The starting design is a 71-residue minibinder with three helices, set against the target BstYI from Chloroflexota.

Target sequence: MRAAYEYSHLGGSEILRSRFPEIDAAIQDVITGIGSDFRTKRSAEKTMKGKMLFSPKAINAAFRAEFNARGFQELKRSVKPDVPGWDTSQLRPGNKQIDFARDRVLVEVQLGKYFAMFYDMAKLEYFYRQNEADVGVEIVPSHRLAAEMSSGVGRGEMLVTDIIGLQRQFPTFPVKVIFIEPD

Starting design: DDDDDDDEDNVELVRQFLKPAKKKIKNNNSDEHKQEVKQAFLFLVFFLFDDDDDGAEVAIELLIKFLKAFR

Computed backbone of the complex, before any changes:
């Protein structure tokens, strides 16, 4: 895979590059290091029947192997809902997790539906506000990669469109969005 | 097993919180107050679901519409 382009929200790219240059380089090395040989899923979808698609499962497994090899680890916390001024008694405690954390950098790879990309923004902001991170990184498919995946896969351009449309009201923390494409 | 029933209950909770969230903003529409209400509602939606829950799709769509309507 290659990092085709990026979006820096609230200085996310600049913070990553200046404060965490070794982690910034490691993330780029992971993206290039997994390669692009993942067209292994035959579509049964009506509009794409028989087309060879990129496998999200295979890509996620490759990312996990490469990130783990570079010292990224799961960050998992037991979370009790507490929102000042709101009745959270109906909400049960649970676990929230980030797949790839190293130092104060949190990284998500999101090859699922669009809503999961937006949910990732809430999750990264939560951990940022808990003082577990200084910057987030969201790795998403570009429209080109998404066009070679199942029709339910979100496009990273929609995430950036919604972030811009929210006019810095959300997310309220530094995040770098990286768009990946096959070589 | 029956995790889908919990998701439907959680989507209903999102709908139940949405109306008072809108009312709180209409009662005090200062920029600071609007941001506080949006953040509170966002975290309520975040706490109700995991990132792999199919029920979360409806809830996130409601959240996005709410955030855009009151930006």
């Amino acid at each position: 895979m290659r990092a085709a382009y990026e979006y820096s929200h609230l200085g996310g790219s600049e913070i990553l590059r200046s404060r965490f240059p070794e982690i910034d380089a490691a993330i780029q090395d992971v993206i290039t290091g997994i390669g692009s040989d993942f067209r292994t899923k035959r579509s049964a979808e009506k509009t794409m029947k028989g087309k060879m698609l990129f496998s999200p499962k295979a890509i996620n497994a490759a990312f996990r192997a490469e990130f783990n090899a570079r010292g990224f680890q799961e960050l998992k916390r037991s979370v009790k809902p507490d929102v000042p001024g709101w009745d959270t008694s109906q909400l049960r405690p649970g676990n929230k997790q980030i797949d790839f954390a190293r130092d104060r950098v949190l990284v998500e790879v999101q090859l699922g539906k669009y809503f999961a990309m937006f949910y990732d923004m809430a999750k990264l902001e939560y951990f940022y506000r808990q003082n577990e991170a200084d910057v987030g990184v969201e790795i998403v498919p570009s429209h080109r990669l998404a066009a070679e995946m199942s029709s339910g896969v979100g496009r990273g351009e929609m995430l950036v469109t919604d972030i811009i449309g929210l006019q810095r009201q959300f997310p309220t923390f530094p995040v770098k969005v990286i768009f990946i494409e096959p070589d | 097993d029956d995790d889908d029933d919990d998701d439907e209950d959680n989507v209903e909770l999102v709908r139940q919180f949405l109306k008072p969230a809108k009312k709180k903003i209409k009662n005090n529409n200062s920029d600071e107050h609007k941001q506080e209400v949006k953040q509170a509602f966002l975290f309520l939606v975040f706490f109700l679901f995991d990132d792999d829950d199919d029920g979360a799709e409806v809830a996130i769509e409601l959240l996005i519409k709410f955030l855009k309507a009151f930006r």

Binder helix 1 lies along a target loop around W86. Helix 2 runs through the middle of the site, touching that loop and the target helix bearing A122 and Y126. An acidic binder loop then passes the target's K96 and K123, and helix 3 covers its F115 and F118. All structures and outcomes here come from computational prediction, and real binding may differ.

Trial 1 combines Q39E and R71W. In helix 2, Q39 hydrogen bonds to the target's E125 and R129, while the terminal R71 hydrogen bonds to the backbone of target G165. Think of the pair as a large predicted downgrade to binding. The variant has no reliable placement on the target. Glutamate may be repelled by E125, and tryptophan may fit poorly at the terminus, but the effects cannot be separated.

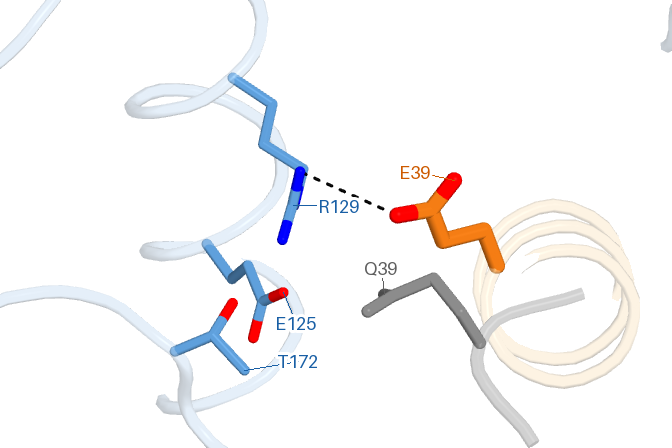
Q39E beside target E125, R129 and T172, with the old side chain gray, the new one orange and target residues blue. These views use one predicted model apiece and draw its polar contacts as dashes; a bond that most other predictions lack is treated as absent in the text.

Trial 2 makes F17D, where the helix 1 phenylalanine rests against the target's W86. If it goes ahead, the working design is expected to remain by far the better binder. No dependable complex emerges, probably because a small, charged aspartate cannot replace a ring that shields the tryptophan from water.

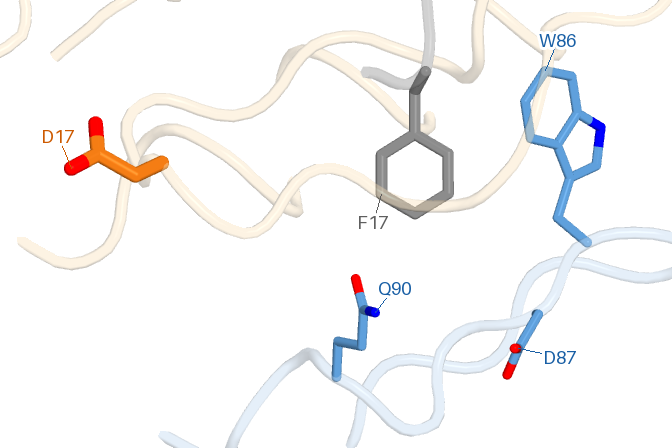
F17D overlaid on the earlier design's pose, with target W86, D87 and Q90.

Trial 3 is D51G. This loop aspartate touches target Y119 and forms a salt bridge with K123, though it also sits near the like-charged D120. In summary, the prediction is a major setback. The binder's position becomes uncertain. Any relief from D120 seems outweighed by losing the salt bridge and making the loop more flexible.

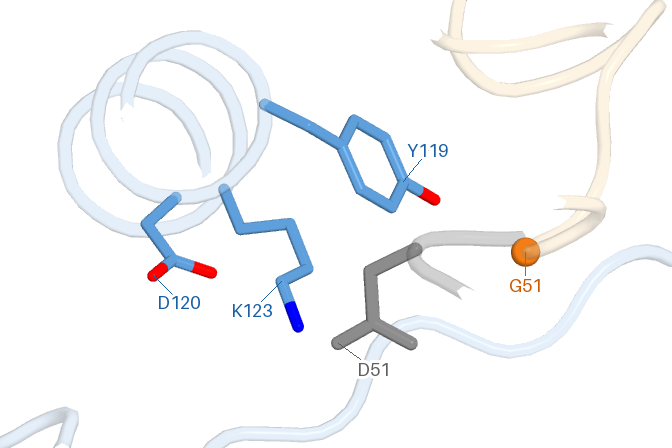
D51G with target Y119, D120 and K123.

Trial 4 introduces F47Y in helix 2, where the ring nestles among the target's V79, P81, V83 and Y126. Think of it as a predicted upgrade to binding, and it joins the working design. Tyrosine keeps those contacts and adds a hydrogen bond to the backbone of target D82. The site appears to suit a ring with a polar tip.

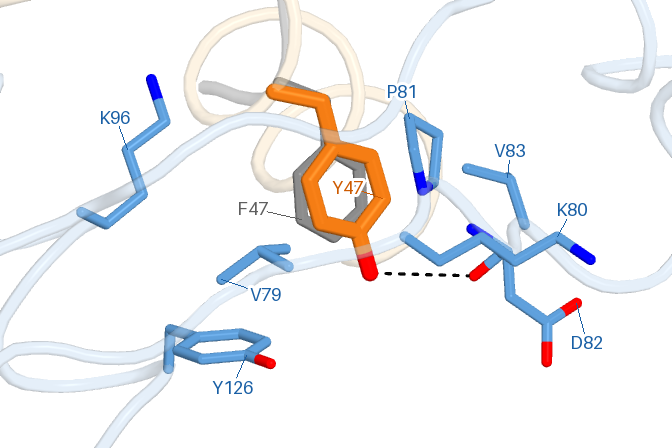
F47Y among target V79, K80, P81, D82, V83, K96 and Y126.

Trial 5 makes D50M, replacing the loop aspartate that pairs with the target's K96. With this substitution, the working design is predicted to stay far ahead. The variant finds no convincing pose, likely because neutral methionine cannot balance the lysine's charge.

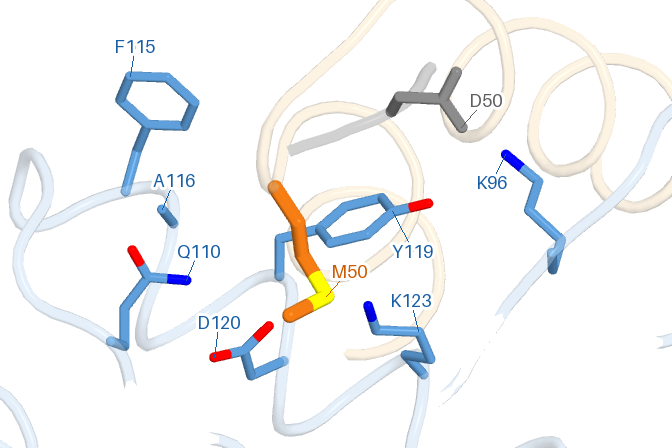
D50M overlaid on the earlier design's pose, with target K96, Q110, F115, A116, Y119, D120 and K123.

Trial 6 is L63E, at a helix 3 leucine that leans on target F118. The computed result is a severe setback. No trustworthy arrangement is found, plausibly because a carboxylate is costly to bury against an aromatic face.

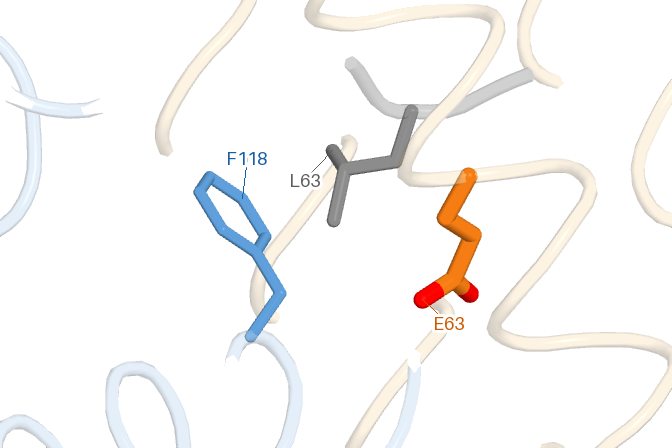
L63E beside target F118.

Trial 7 tries A56Y in helix 3, where the small alanine touches target F115. Count it as a steep downgrade in predicted binding. The binder no longer docks with any certainty, and the long, rigid ring may be more than this spot can hold.

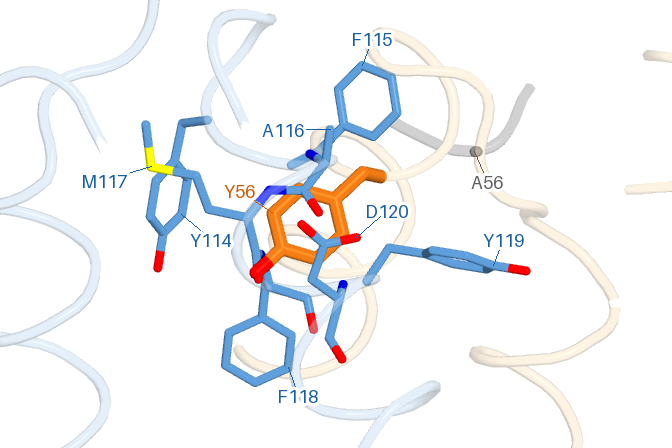
A56Y overlaid on the earlier design's pose, with target Y114, F115, A116, M117, F118, Y119 and D120.

Trial 8 pairs D50L with E57T. D50 bridges to target K96, while E57 in helix 3 bridges to K113 and touches F115. If both go ahead, the working design should remain much the stronger binder in the model. The complex is left unresolved. Removing the acid at 50 echoes trial 5 and could be explanation enough, so the cost of E57T is unknown.

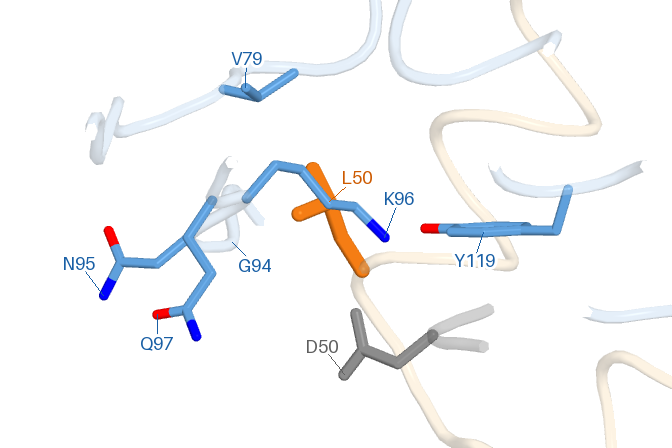
D50L overlaid on the earlier design's pose, with target V79, G94, N95, K96, Q97 and Y119.

Trial 9 makes A21E, where the helix 1 alanine sits against the target's W86. The prediction amounts to a large setback. No reliable pose results, which suggests that this close, nonpolar contact has little tolerance for added bulk or charge.

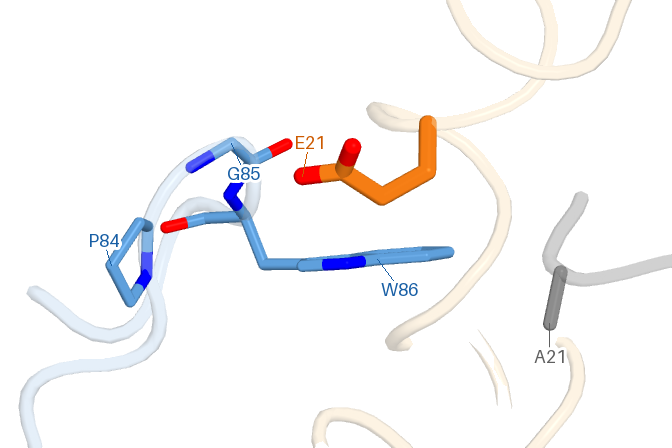
A21E overlaid on the earlier design's pose, with target P84, G85 and W86.

Trial 10 is K68Y, near the end of helix 3, where the lysine forms a salt bridge with target D162. Think of it as an expected upgrade to binding, and it is carried forward alongside F47Y. Tyrosine hydrogen bonds to D162 and also lies against D162, G165 and L166. It probably gains by covering more surface while still giving the aspartate a polar partner.

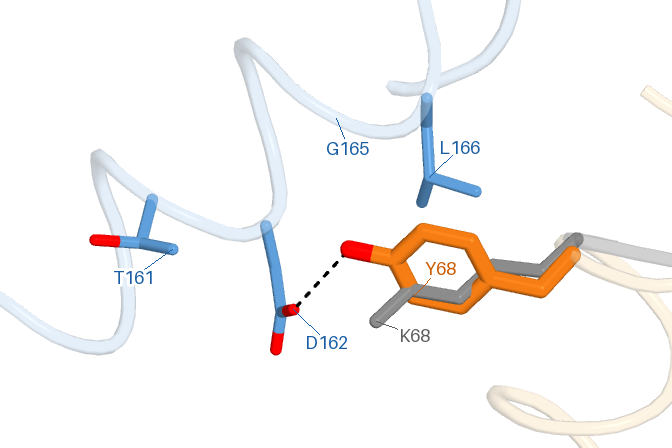
K68Y with target T161, D162, G165 and L166.

Trial 11 makes L48F, at a helix 2 leucine touching target L91. If it goes ahead, the working design stays the better predicted binder. Phenylalanine meets the same L91 and nothing new. The contacts do not explain the decline, though the ring may fit less comfortably.

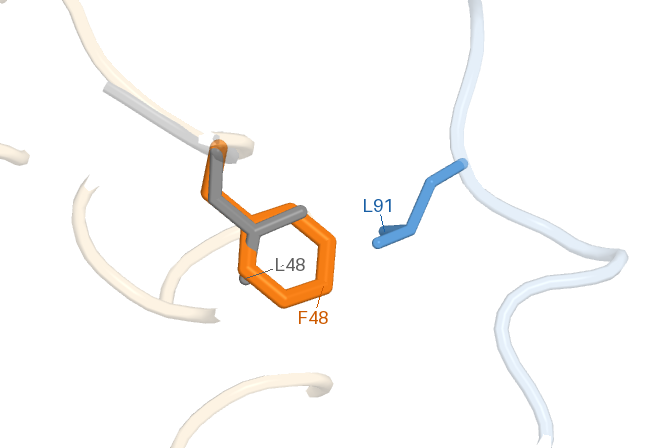
L48F beside target L91.

Trial 12 combines Q39M and A56L. In the working design, Q39 hydrogen bonds to target E125, and A56 touches F115. In summary, the pair is a predicted improvement, and both substitutions are kept. M39 lies along the target's E125, R129 and F170, while L56 reaches Y119 as well as F115. Elsewhere, binder L13 meets Q90, F17 meets L91, and D51 pairs with K123 and moves clear of D120, although L67 loses touch with F170.

Broader nonpolar contact is the likely benefit, but neither substitution can take the credit alone. Leucine, being smaller than tyrosine, may fit at 56 where the ring did not.

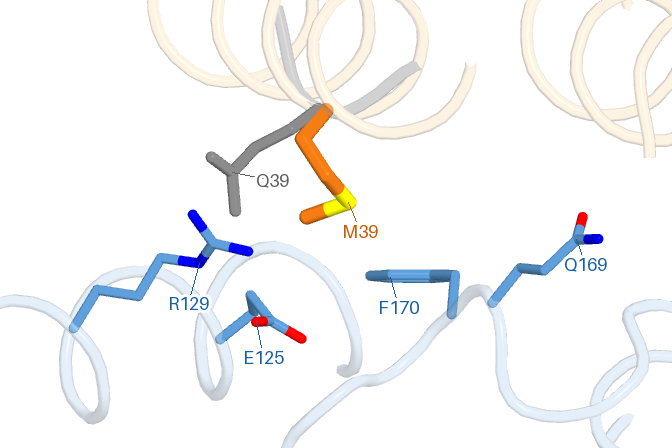
Q39M with target E125, R129, Q169 and F170.

Trial 13 is L42V, in helix 2 against the target's A122 and F170. Think of it as roughly neutral for predicted binding, and it is not adopted. Valine retains both partners, which may be why the shorter side chain is tolerated. Binder K24 and Y47 regain backbone hydrogen bonds to target G85 and D82, and a salt bridge from binder D6 to target R92 disappears.

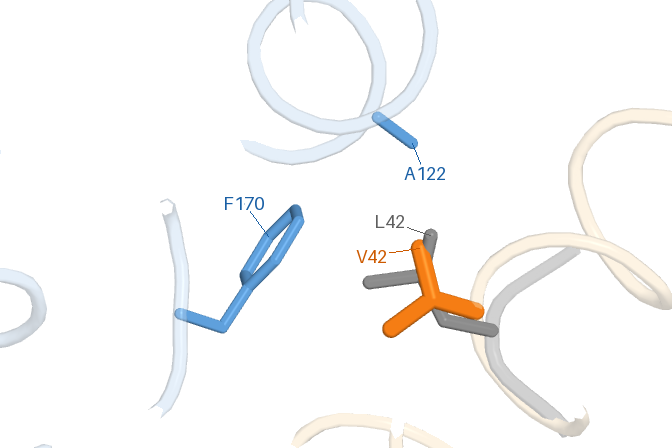
L42V with target A122 and F170.

Trial 14 pairs D9R with I60V. D9 in helix 1 has no lasting target contact, while I60 in helix 3 touches target F115, F118 and Y119. If these go ahead, the working design is expected to be about matched, so it stays unchanged. R9 lands near the like-charged target R92, V60 keeps both phenylalanines but loses Y119, and binder D51 gains a hydrogen bond to target Q97. These shifts may be minor or may offset one another.

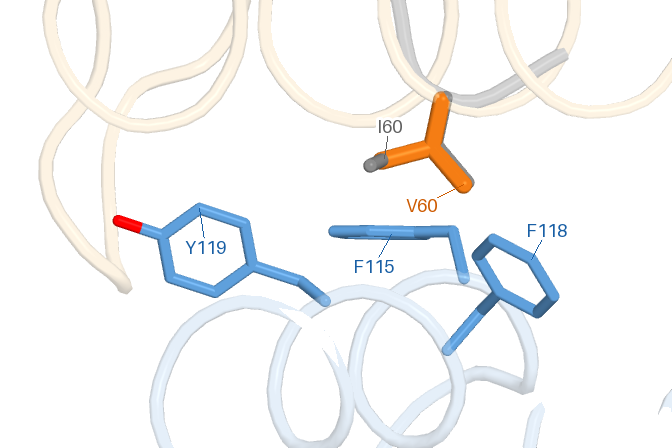
I60V with target F115, F118 and Y119.

Trial 15 makes D9R alone, again replacing an aspartate with no consistent target partner. The computed result is a neutral change, and it is left out. Arginine makes no persistent contact either, so the position appears peripheral. Together with trial 14, this suggests that I60V also matters little.

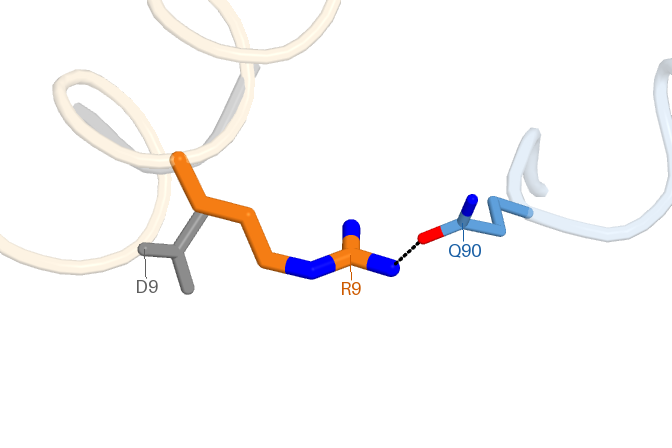
D9R near target Q90.

Trial 16 combines F46K and Y68R. In helix 2, F46 sits among the target's K96, Y119, A122, K123 and Y126, with a backbone hydrogen bond to K96. Y68 hydrogen bonds to target D162 and covers G165 and L166. Think of the pair as a heavy downgrade to predicted binding. No credible pose remains. Putting lysine between target lysines in place of a central ring is the likelier cause, but Y68R may contribute.

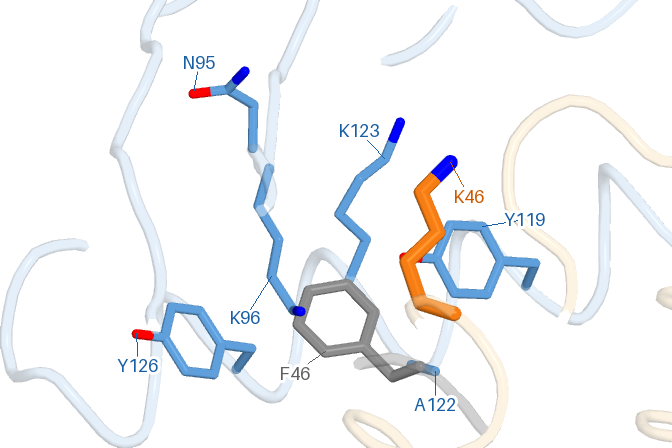
F46K with target N95, K96, Y119, A122, K123 and Y126.

The best design overall carries Q39M, F47Y, A56L and K68Y. It is predicted to bind far better than the start, and its interface is modelled with confidence. The hydrogen bond from Y47 to target D82 is absent in this structure, so it is an uncertain explanation for that substitution's benefit.

Final design: DDDDDDDEDNVELVRQFLKPAKKKIKNNNSDEHKQEVKMAFLFLVFYLFDDDDDGLEVAIELLIKFLYAFR

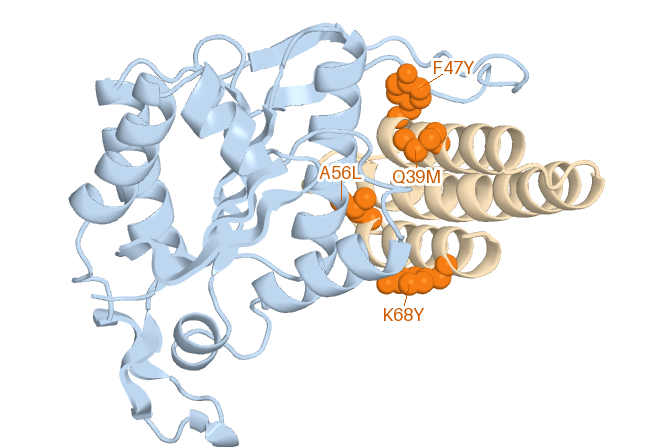
The whole final complex, with the target pale blue, the binder pale orange and side chains that differ from the start as orange spheres.

For this target, the predictions favor a broad nonpolar interface with a few well-placed acids. In binder helix 1, they favor an aromatic at 17 and a small residue at 21 against target W86. In helix 2, F43 and F46 meet the target helix around Y126, with tyrosine preferred at 47 and leucine at 48. The binder loop does best with aspartates at 50 and 51, facing target K96 and K123. In helix 3, the predictions favor aliphatic side chains at 56, 60 and 63 over the target's F115, F118 and Y119, and tyrosine at 68 beside D162. Methionine at 39 and leucine at 56 are supported as a pair.

Position 9 tolerates a charge reversal, and valine is acceptable at 42 and probably at 60. The predictions argue against acids at 17, 21 or 63, removing either loop aspartate, and large rings at 48 or 56. Glutamate at 39 and lysine at 46 are also suspect, though each appears only alongside another substitution.